User: The target is bacterial small ribosomal subunit protein bS6.

Target sequence: MRHYEIVFMVHPDQSGQVPAMIERYRSIIEGAAGRIHRLEDWGRRQLAYPIAKLHKAHYVLMNIECDQATLEELESGFRFNDAVLRSLTIRRDEAVTEPSALARSGSDAEADRAPADEGSVEAAGAEPGSEAEAEA

Starting nanobody, with both chains numbered sequentially: EVQLVESGGGLVQPGGSLRLSCVGSGRSLNGLSAGWYRQAPGQEPEFLARINSRGSTSYADSVKGRFTISRDLAKSTVYLQMDYLKPEDTAVYYCNAYDYDASKWAWGQGTQVTVSS

Backbone model:
């Protein structure tokens, strides 16, 4: 079991699906003996850069503990779900349970910008999925 | 919906081997993530092994090197080969699989494994 931080971004017109998507991912993780240590639904937020001519997306943050097979299952789900615009996965050394700065204070640009696109700024080192492509 | 039936449990002496089978029906297990779990009386359920939709496997540290998960695509069957069995392996063994069409885990009824001399 390893720790991961995942941010995924949902098309703003599909925000109504986000609760069902979260429950599906929770089911996949927990049914495979994984754990979710932090889950934050950030709602629709302004993008730092347009994606597919969109200026907003619905962001969800998860900190999970799972095996590699479960992570691959989740990433495949992001890739093949048309509502998911982007996803970013970063390996962590330990569980992250504290609320993010964004959950406590709202959406200042630095907090919103930092987790979505920063392979080289993250302290975790290697970046799975550091490509700027959408996960469909 | 996929329906799962475990088989192959029984009584075995310490150091022995068993192979459990999990057969899928209603929908094939092919292309599904499937796993094995066990629960002894008075204990929490324990993850043992998983084979994902692409055939990648994961094992709990407690059984790594003794248990092997595998899949037979022609028979829509997932196996758990259990070697060097110990009295501590005594439990009801369950398989599960994630049914993407139903968006939920399907579970089998369980098969009893008893390891005692």
């Amino acid at each position: 079991m390893r720790h991961y931080e995942i941010v995924f971004m949902v098309h703003p017109d599909q925000s109504g699906q986000v609760p069902a998507m979260i429950e599906r991912y929770r089911s996949i993780i927990e049914g495979a003996a994984g754990r979710i240590h932090r889950l934050e639904d950030w709602g629709r937020r302004q993008l730092a850069y347009p994606i597919a001519k969109l200026h907003k997306a619905h962001y969800v943050l998860m900190n999970i503990e799972c095996d590699q097979a479960t992570l691959e299952e989740l990433e495949s789900g992001f890739r093949f779900n048309d509502a998911v615009l982007r996803s970013l996965t970063i390996r962590r050394d330990e569980a992250v349970t504290e609320p993010s700065a964004l959950a406590r204070s709202g959406s200042d640009a630095e907090a919103d910008r930092a987790p979505a696109d920063e392979g080289s700024v993250e302290a975790a080192g290697a970046e799975p999925g550091s490509e700027a492509e959408a996960e469909a | 919906e996929v329906q799962l039936v475990e088989s192959g449990g029984g009584l075995v002496q310490p150091g022995g081997s068993l192979r459990l089978s999990c057969v899928g029906s209603g929908r094939s297990l092919n292309g599904l993530s499937a796993g094995w779990y066990r629960q002894a009386p008075g204990q929490e359920p324990e993850f043992l092994a998983r084979i994902n939709s692409r055939g990648s496997t994961s094992y709990a540290d407690s059984v790594k090197g003794r248990f092997t998960i595998s899949r037979d695509l022609a028979k829509s069957t997932v196996y758990l080969q259990m070697d060097y069995l110990k009295p501590e392996d005594t439990a009801v063994y369950y398989c599960n699989a994630y049914d993407y069409d139903a968006s939920k885990w399907a579970w089998g009824q369980g098969t009893q494994v008893t390891v005692s001399s």

Model: All structures and outcomes here are model predictions, untested by experiment.

User: The first trial gives the nanobody threonine in place of Ser53, alanine in place of Ser58 and threonine in place of Tyr98. What happens?

Model: Predicted binding is weaker. In the parent, here the starting design, Ser53 hydrogen-bonds to the target's Glu73, while Ser58 and Tyr98 rest against its Asp67 and Ile28. Threonine probably covers Ile28 less well than an aromatic ring, but the variant has no reliable placement to confirm that.

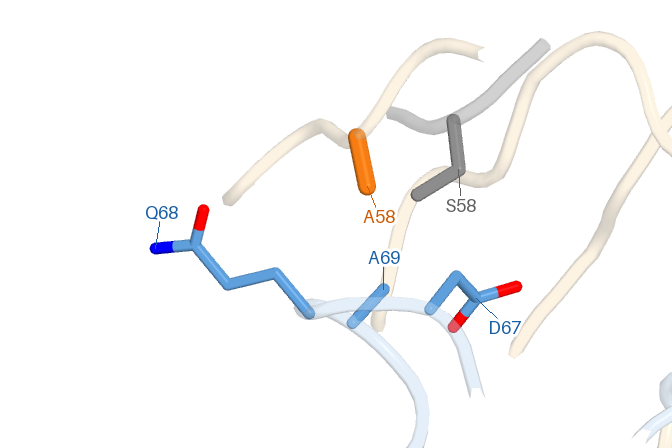
Alanine in place of Ser58 near Asp67, Gln68 and Ala69, with the old side chain gray, the new one orange and target residues blue. Each close-up shows one of several predicted models, with close polar atoms joined by dashes; the description keeps to bonds found in a majority of the models.

User: What about alanine in place of Ser33, phenylalanine in place of Arg54 and aspartate in place of Ser58?

Model: The modelled interface deteriorates. Ser33 and Arg54 only graze the target's Glu73 and Ser76, and the new contacts are uncertain. Aspartate at 58 would put a negative charge beside the target's Asp67, which may repel it.

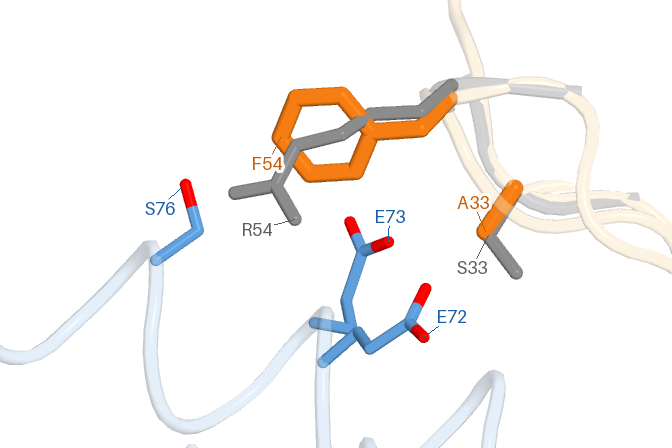
Phenylalanine at 54 and alanine at 33, overlaid on the parent's pose near the target's Glu72, Glu73 and Ser76.

User: And arginine in place of Ser56, leucine in place of Tyr100 and proline in place of Trp105?

Model: The predicted effect is negative. Ser56 has little contact to lose, but Tyr100 hydrogen-bonds to the target's Glu73. Trp105 bonds to the target's Ser27 backbone and covers Ile28, Gly31 and Ala32. Neither leucine nor proline can donate a side-chain hydrogen bond, which may be why no dependable pose emerges.

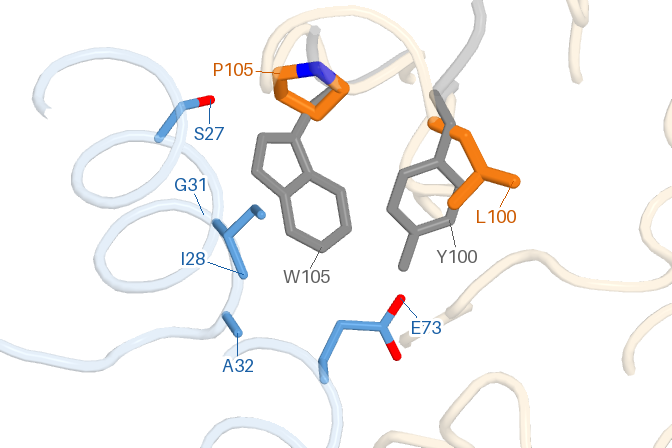
Leucine at 100 and proline at 105, superimposed on the parent's pose beside the target's Ser27, Ile28 and Glu73.

User: How does methionine in place of Arg54 fare, with histidine in place of Ser56?

Model: The pair is predicted to diminish binding. The original residues only brush the target, Arg54 at Ser76 and Ser56 at Ala69 and Glu72. The variant's position is unclear, and such light contacts do not explain the decline.

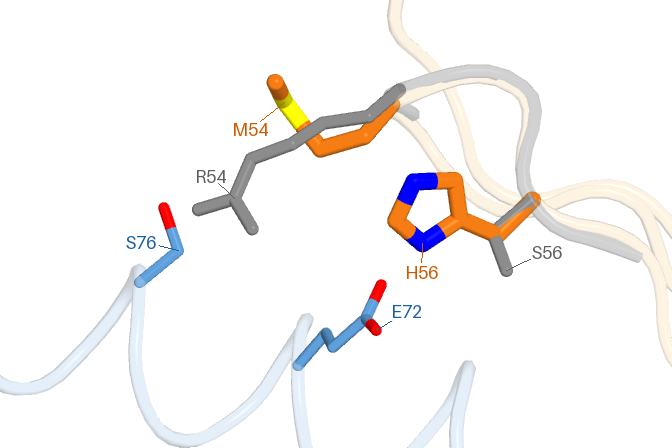
Methionine at 54 and histidine at 56, laid over the parent's pose near the target's Glu72 and Ser76.

User: Suppose it has tyrosine in place of Ser53, lysine in place of Ser58 and leucine in place of Trp105?

Model: Binding is predicted to be weaker, with no trustworthy pose. Tyrosine may be too bulky to reproduce Ser53's bond to the target's Glu73, and leucine lacks tryptophan's broad ring and donor nitrogen. Any attraction between lysine and the target's Asp67 is not enough to rescue the set.

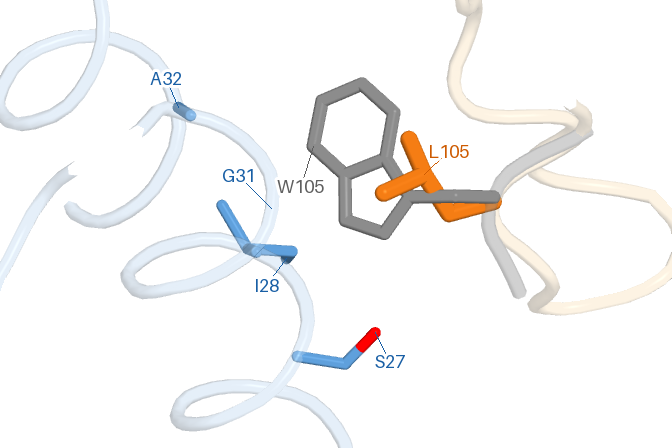
Leucine in place of Trp105, overlaid on the parent's pose by the target's Ser27, Ile28, Gly31 and Ala32.

User: What follows from tryptophan in place of Arg50, lysine in place of Ser53 and phenylalanine in place of Tyr100?

Model: The interface deteriorates in the model. Arg50 lies against the target's Ala32, and both Ser53 and Tyr100 bond to its Glu73. Phenylalanine lacks the hydroxyl for that bond, and tryptophan may crowd position 50, though the variant cannot be placed well enough to tell.

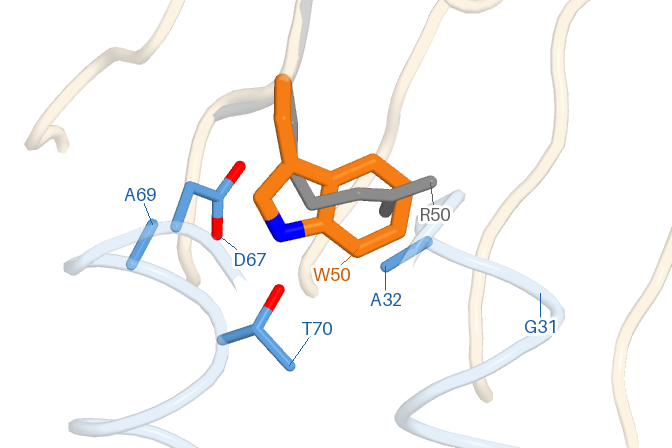
Tryptophan in place of Arg50, superimposed on the parent's pose near the target's Ala32, Asp67 and Thr70.

User: How about arginine in place of Tyr98 and valine in place of Tyr100?

Model: This is predicted to diminish binding. The tyrosines meet the target's Ile28 and Glu73 respectively, and their replacements' contacts are unresolved. Valine cannot keep the hydrogen bond to Glu73, so the loss need not come from arginine.

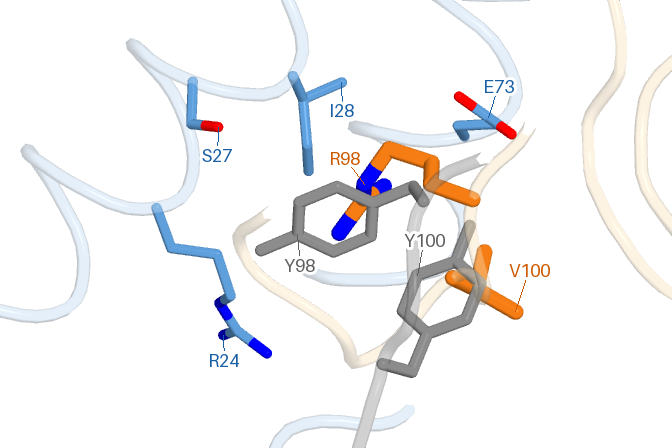
Arginine at 98 and valine at 100, with the target's Arg24, Ser27, Ile28 and Glu73.

User: And aspartate in place of Arg54, together with aspartate in place of Ser103?

Model: Their predicted effect is negative, and the docking is uncertain. Ser103 has no lasting contact, while Arg54 skims the target's Ser76. Reversing the charge at 54 could be unfavorable near the target's acidic Glu72.

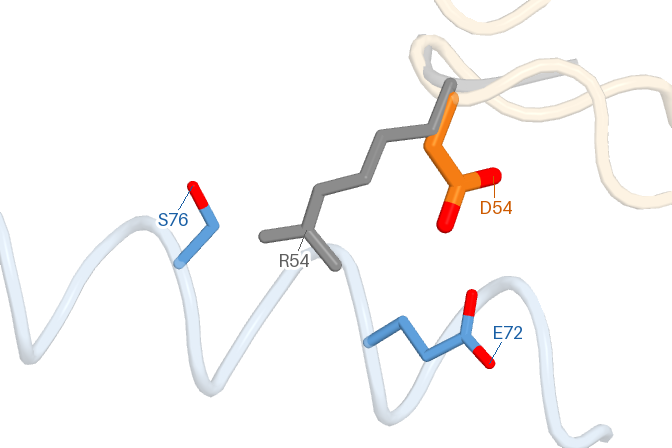
Aspartate in place of Arg54, laid over the parent's pose beside the target's Glu72 and Ser76.

User: What does aspartate in place of Ser33 do, alongside tyrosine in place of Arg54?

Model: Predicted binding comes out weaker. Ser33 sits just within reach of the target's Glu73, so aspartate could bring like charges together as a nearby positive charge disappears. Without a settled pose, that remains an inference.

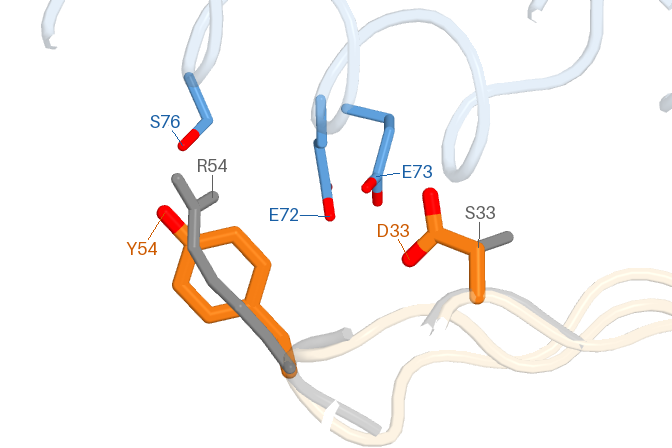
Tyrosine at 54 and aspartate at 33, overlaid on the parent's pose near the target's Glu72, Glu73 and Ser76.

User: What about leucine in place of Arg50, leucine in place of Ser56 and tryptophan in place of Tyr98?

Model: The modelled interface deteriorates, so the starting design remains the parent. The old residues touch the target's Ala32, Ala69 and Ile28 respectively, but the new ones cannot be reliably located. Losing arginine's charge near the target's Asp67 is one possible cause.

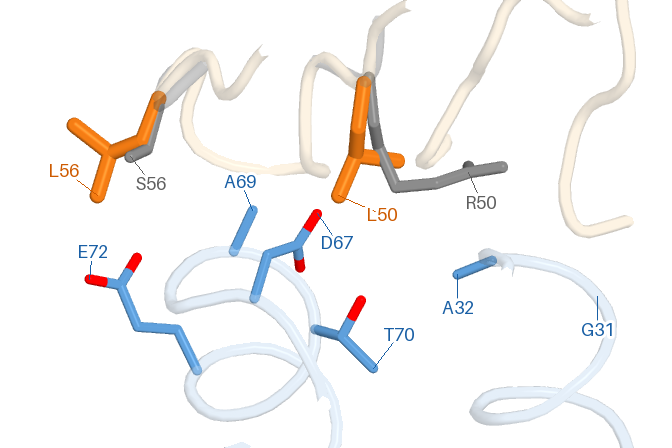
Leucines at 50 and 56, superimposed on the parent's pose near the target's Ala32, Asp67, Ala69 and Glu72.

User: What happens with leucine in place of Ser33 and glycine in place of Ser103?

Model: Predicted binding is much stronger, and this variant becomes the parent. Where serine only grazed the target's Glu73, Leu33 nestles against both Thr70 and Glu73. Gly103 lightly touches the target's Arg24 and Ser27, where serine had no steady partner.

Elsewhere, the nanobody's Arg50 gains a hydrogen bond to the target's Ala32 backbone and contact with Asp67, and its Phe47 meets the target's Met1. Leucine plausibly fills space against the helix, since even polar side chains offer carbon to pack against. Glycine's flexibility may also help, and neither edit is tried alone.

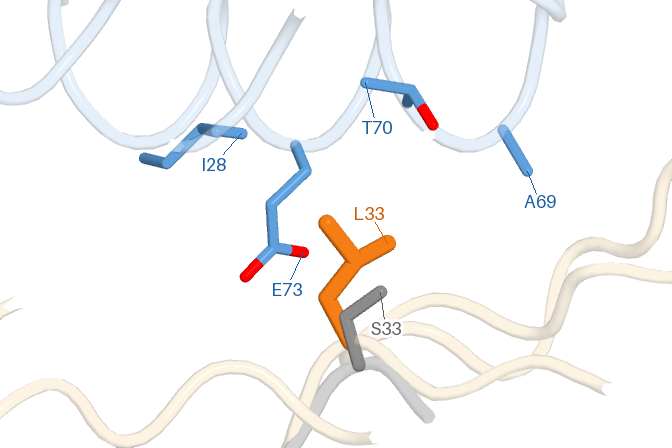
Leucine in place of Ser33, with the target's Ile28, Ala69, Thr70 and Glu73.

User: On that parent, how do isoleucine in place of Arg50, arginine in place of Ser56 and leucine in place of Asn96 fare?

Model: The predicted effect is strongly negative. In this parent, Arg50 forms a salt bridge with the target's Asp67 and bonds to its Ala32 backbone, and isoleucine can do neither. Ser56's bond to the target's Glu72 and Asn96's light touch on Gly31 are also at stake. No credible pose remains to separate these effects.

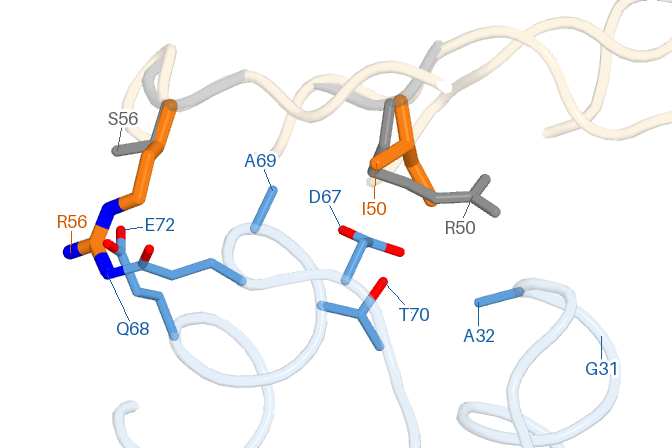
Isoleucine at 50 and arginine at 56, laid over the parent's pose near the target's Ala32, Asp67 and Glu72.

User: And leucine in place of Ser56, arginine in place of Tyr98 and arginine in place of Lys104?

Model: The modelled interface improves, and all three edits carry forward. Leu56 trades serine's bond to the target's Glu72 for packing along Gln68, Ala69 and Glu72. Arg98 keeps contact with the target's Ile28 and adds a hydrogen bond to Ser27, as suits a long chain with a polar tip. Arg104 has no steady contact, whereas lysine brushed Ser27. The nanobody's Arg54 also gains a salt bridge with Glu72.

Leu56 and Arg98 each appeared in an earlier losing set, so companion edits or the parent evidently matter.

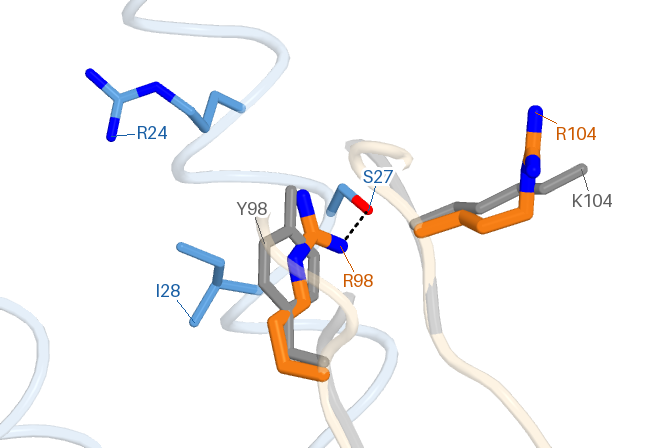
Arginines at 98 and 104, with the target's Arg24, Ser27 and Ile28.

User: What about histidine in place of Arg50 and lysine in place of Ser58?

Model: They are predicted to diminish binding sharply, leaving no convincing pose. Arg50 now bonds to the target's Thr70 as well as Asp67 and the Ala32 backbone, and Ser58 bonds to Asp67 and the Ala69 backbone. Histidine is shorter than arginine and mostly neutral, while lysine is much longer than serine, so both could disrupt this network.

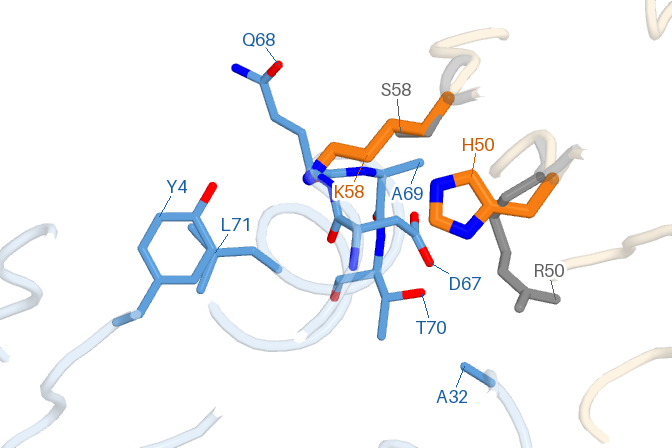
Histidine at 50 and lysine at 58, overlaid on the parent's pose near the target's Ala32, Asp67, Ala69 and Thr70.

User: And leucine in place of Arg50, histidine in place of Arg54 and isoleucine in place of Leu56?

Model: Predicted binding is far weaker. Leu50 still touches the target's Ala32 and Ala69 but loses arginine's hydrogen bonds and salt bridge. His54 swaps the salt bridge to the target's Glu72 for a hydrogen bond and packing, while Ile56 keeps leucine's contacts. The nanobody's Leu33 also loses the target's Thr70, its Phe47 loses Asp67, and its Ser58 no longer bonds to Asp67. The lost charge pairs are the likeliest cause.

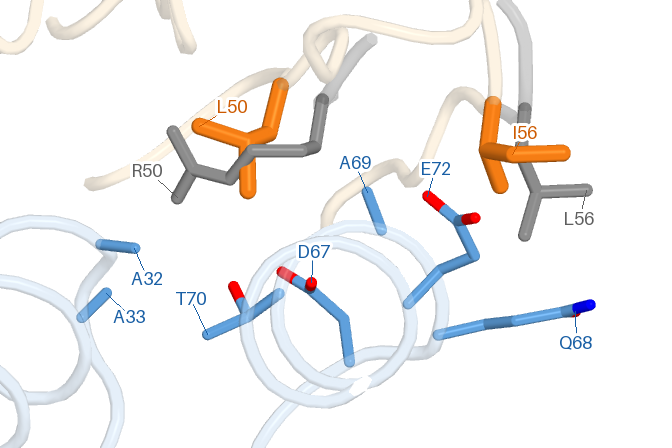
Leucine at 50 and isoleucine at 56, with the target's Ala32, Asp67, Ala69, Thr70 and Glu72.

User: Which design is best overall, and what does this target want?

Model: The best carries Leu33, Leu56, Arg98, Gly103 and Arg104. Its predicted binding is much stronger than the starting design's, and its interface is confidently modelled.

Final sequence: EVQLVESGGGLVQPGGSLRLSCVGSGRSLNGLLAGWYRQAPGQEPEFLARINSRGLTSYADSVKGRFTISRDLAKSTVYLQMDYLKPEDTAVYYCNARDYDAGRWAWGQGTQVTVSS

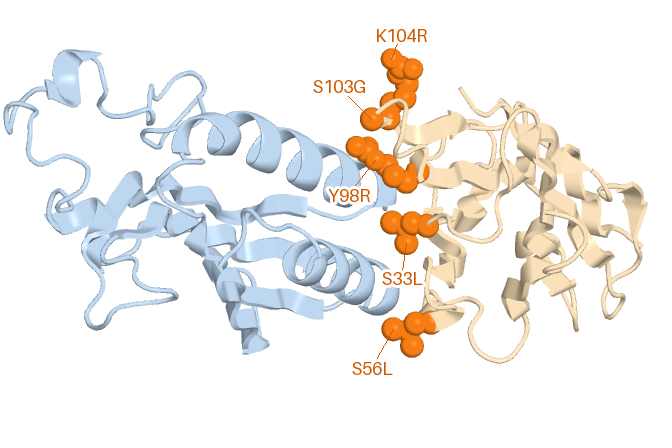
The final complex, with the target pale blue, the nanobody pale orange and side chains that differ from the start as orange spheres.

Along the target's acidic stretch from Asp67 to Glu73, the predictions favor positive charges and hydrogen-bond donors. The nanobody's Arg50 pairs with Asp67 and its Arg54 with Glu72, despite the target's nearby Arg79. Its Ser58 bonds to Asp67, Asn52 to Ala69 and Glu72, and Ser53 and Tyr100 to Glu73. Leucines at 33 and 56 add nonpolar packing along the same helix.

At the target's Ser27 to Ala32, they favor side chains that both pack and donate a bond, as the nanobody's Trp105 and Arg98 do. Its Tyr37 and Asn96 hold the target's Gly31 backbone.

The predictions argue against replacing Arg50 or Arg54, removing the donors at 100 and 105, enlarging Ser53 or Ser58, and putting acids near the target's acids. Each caution rests on combined edits, so no single residue's share is certain.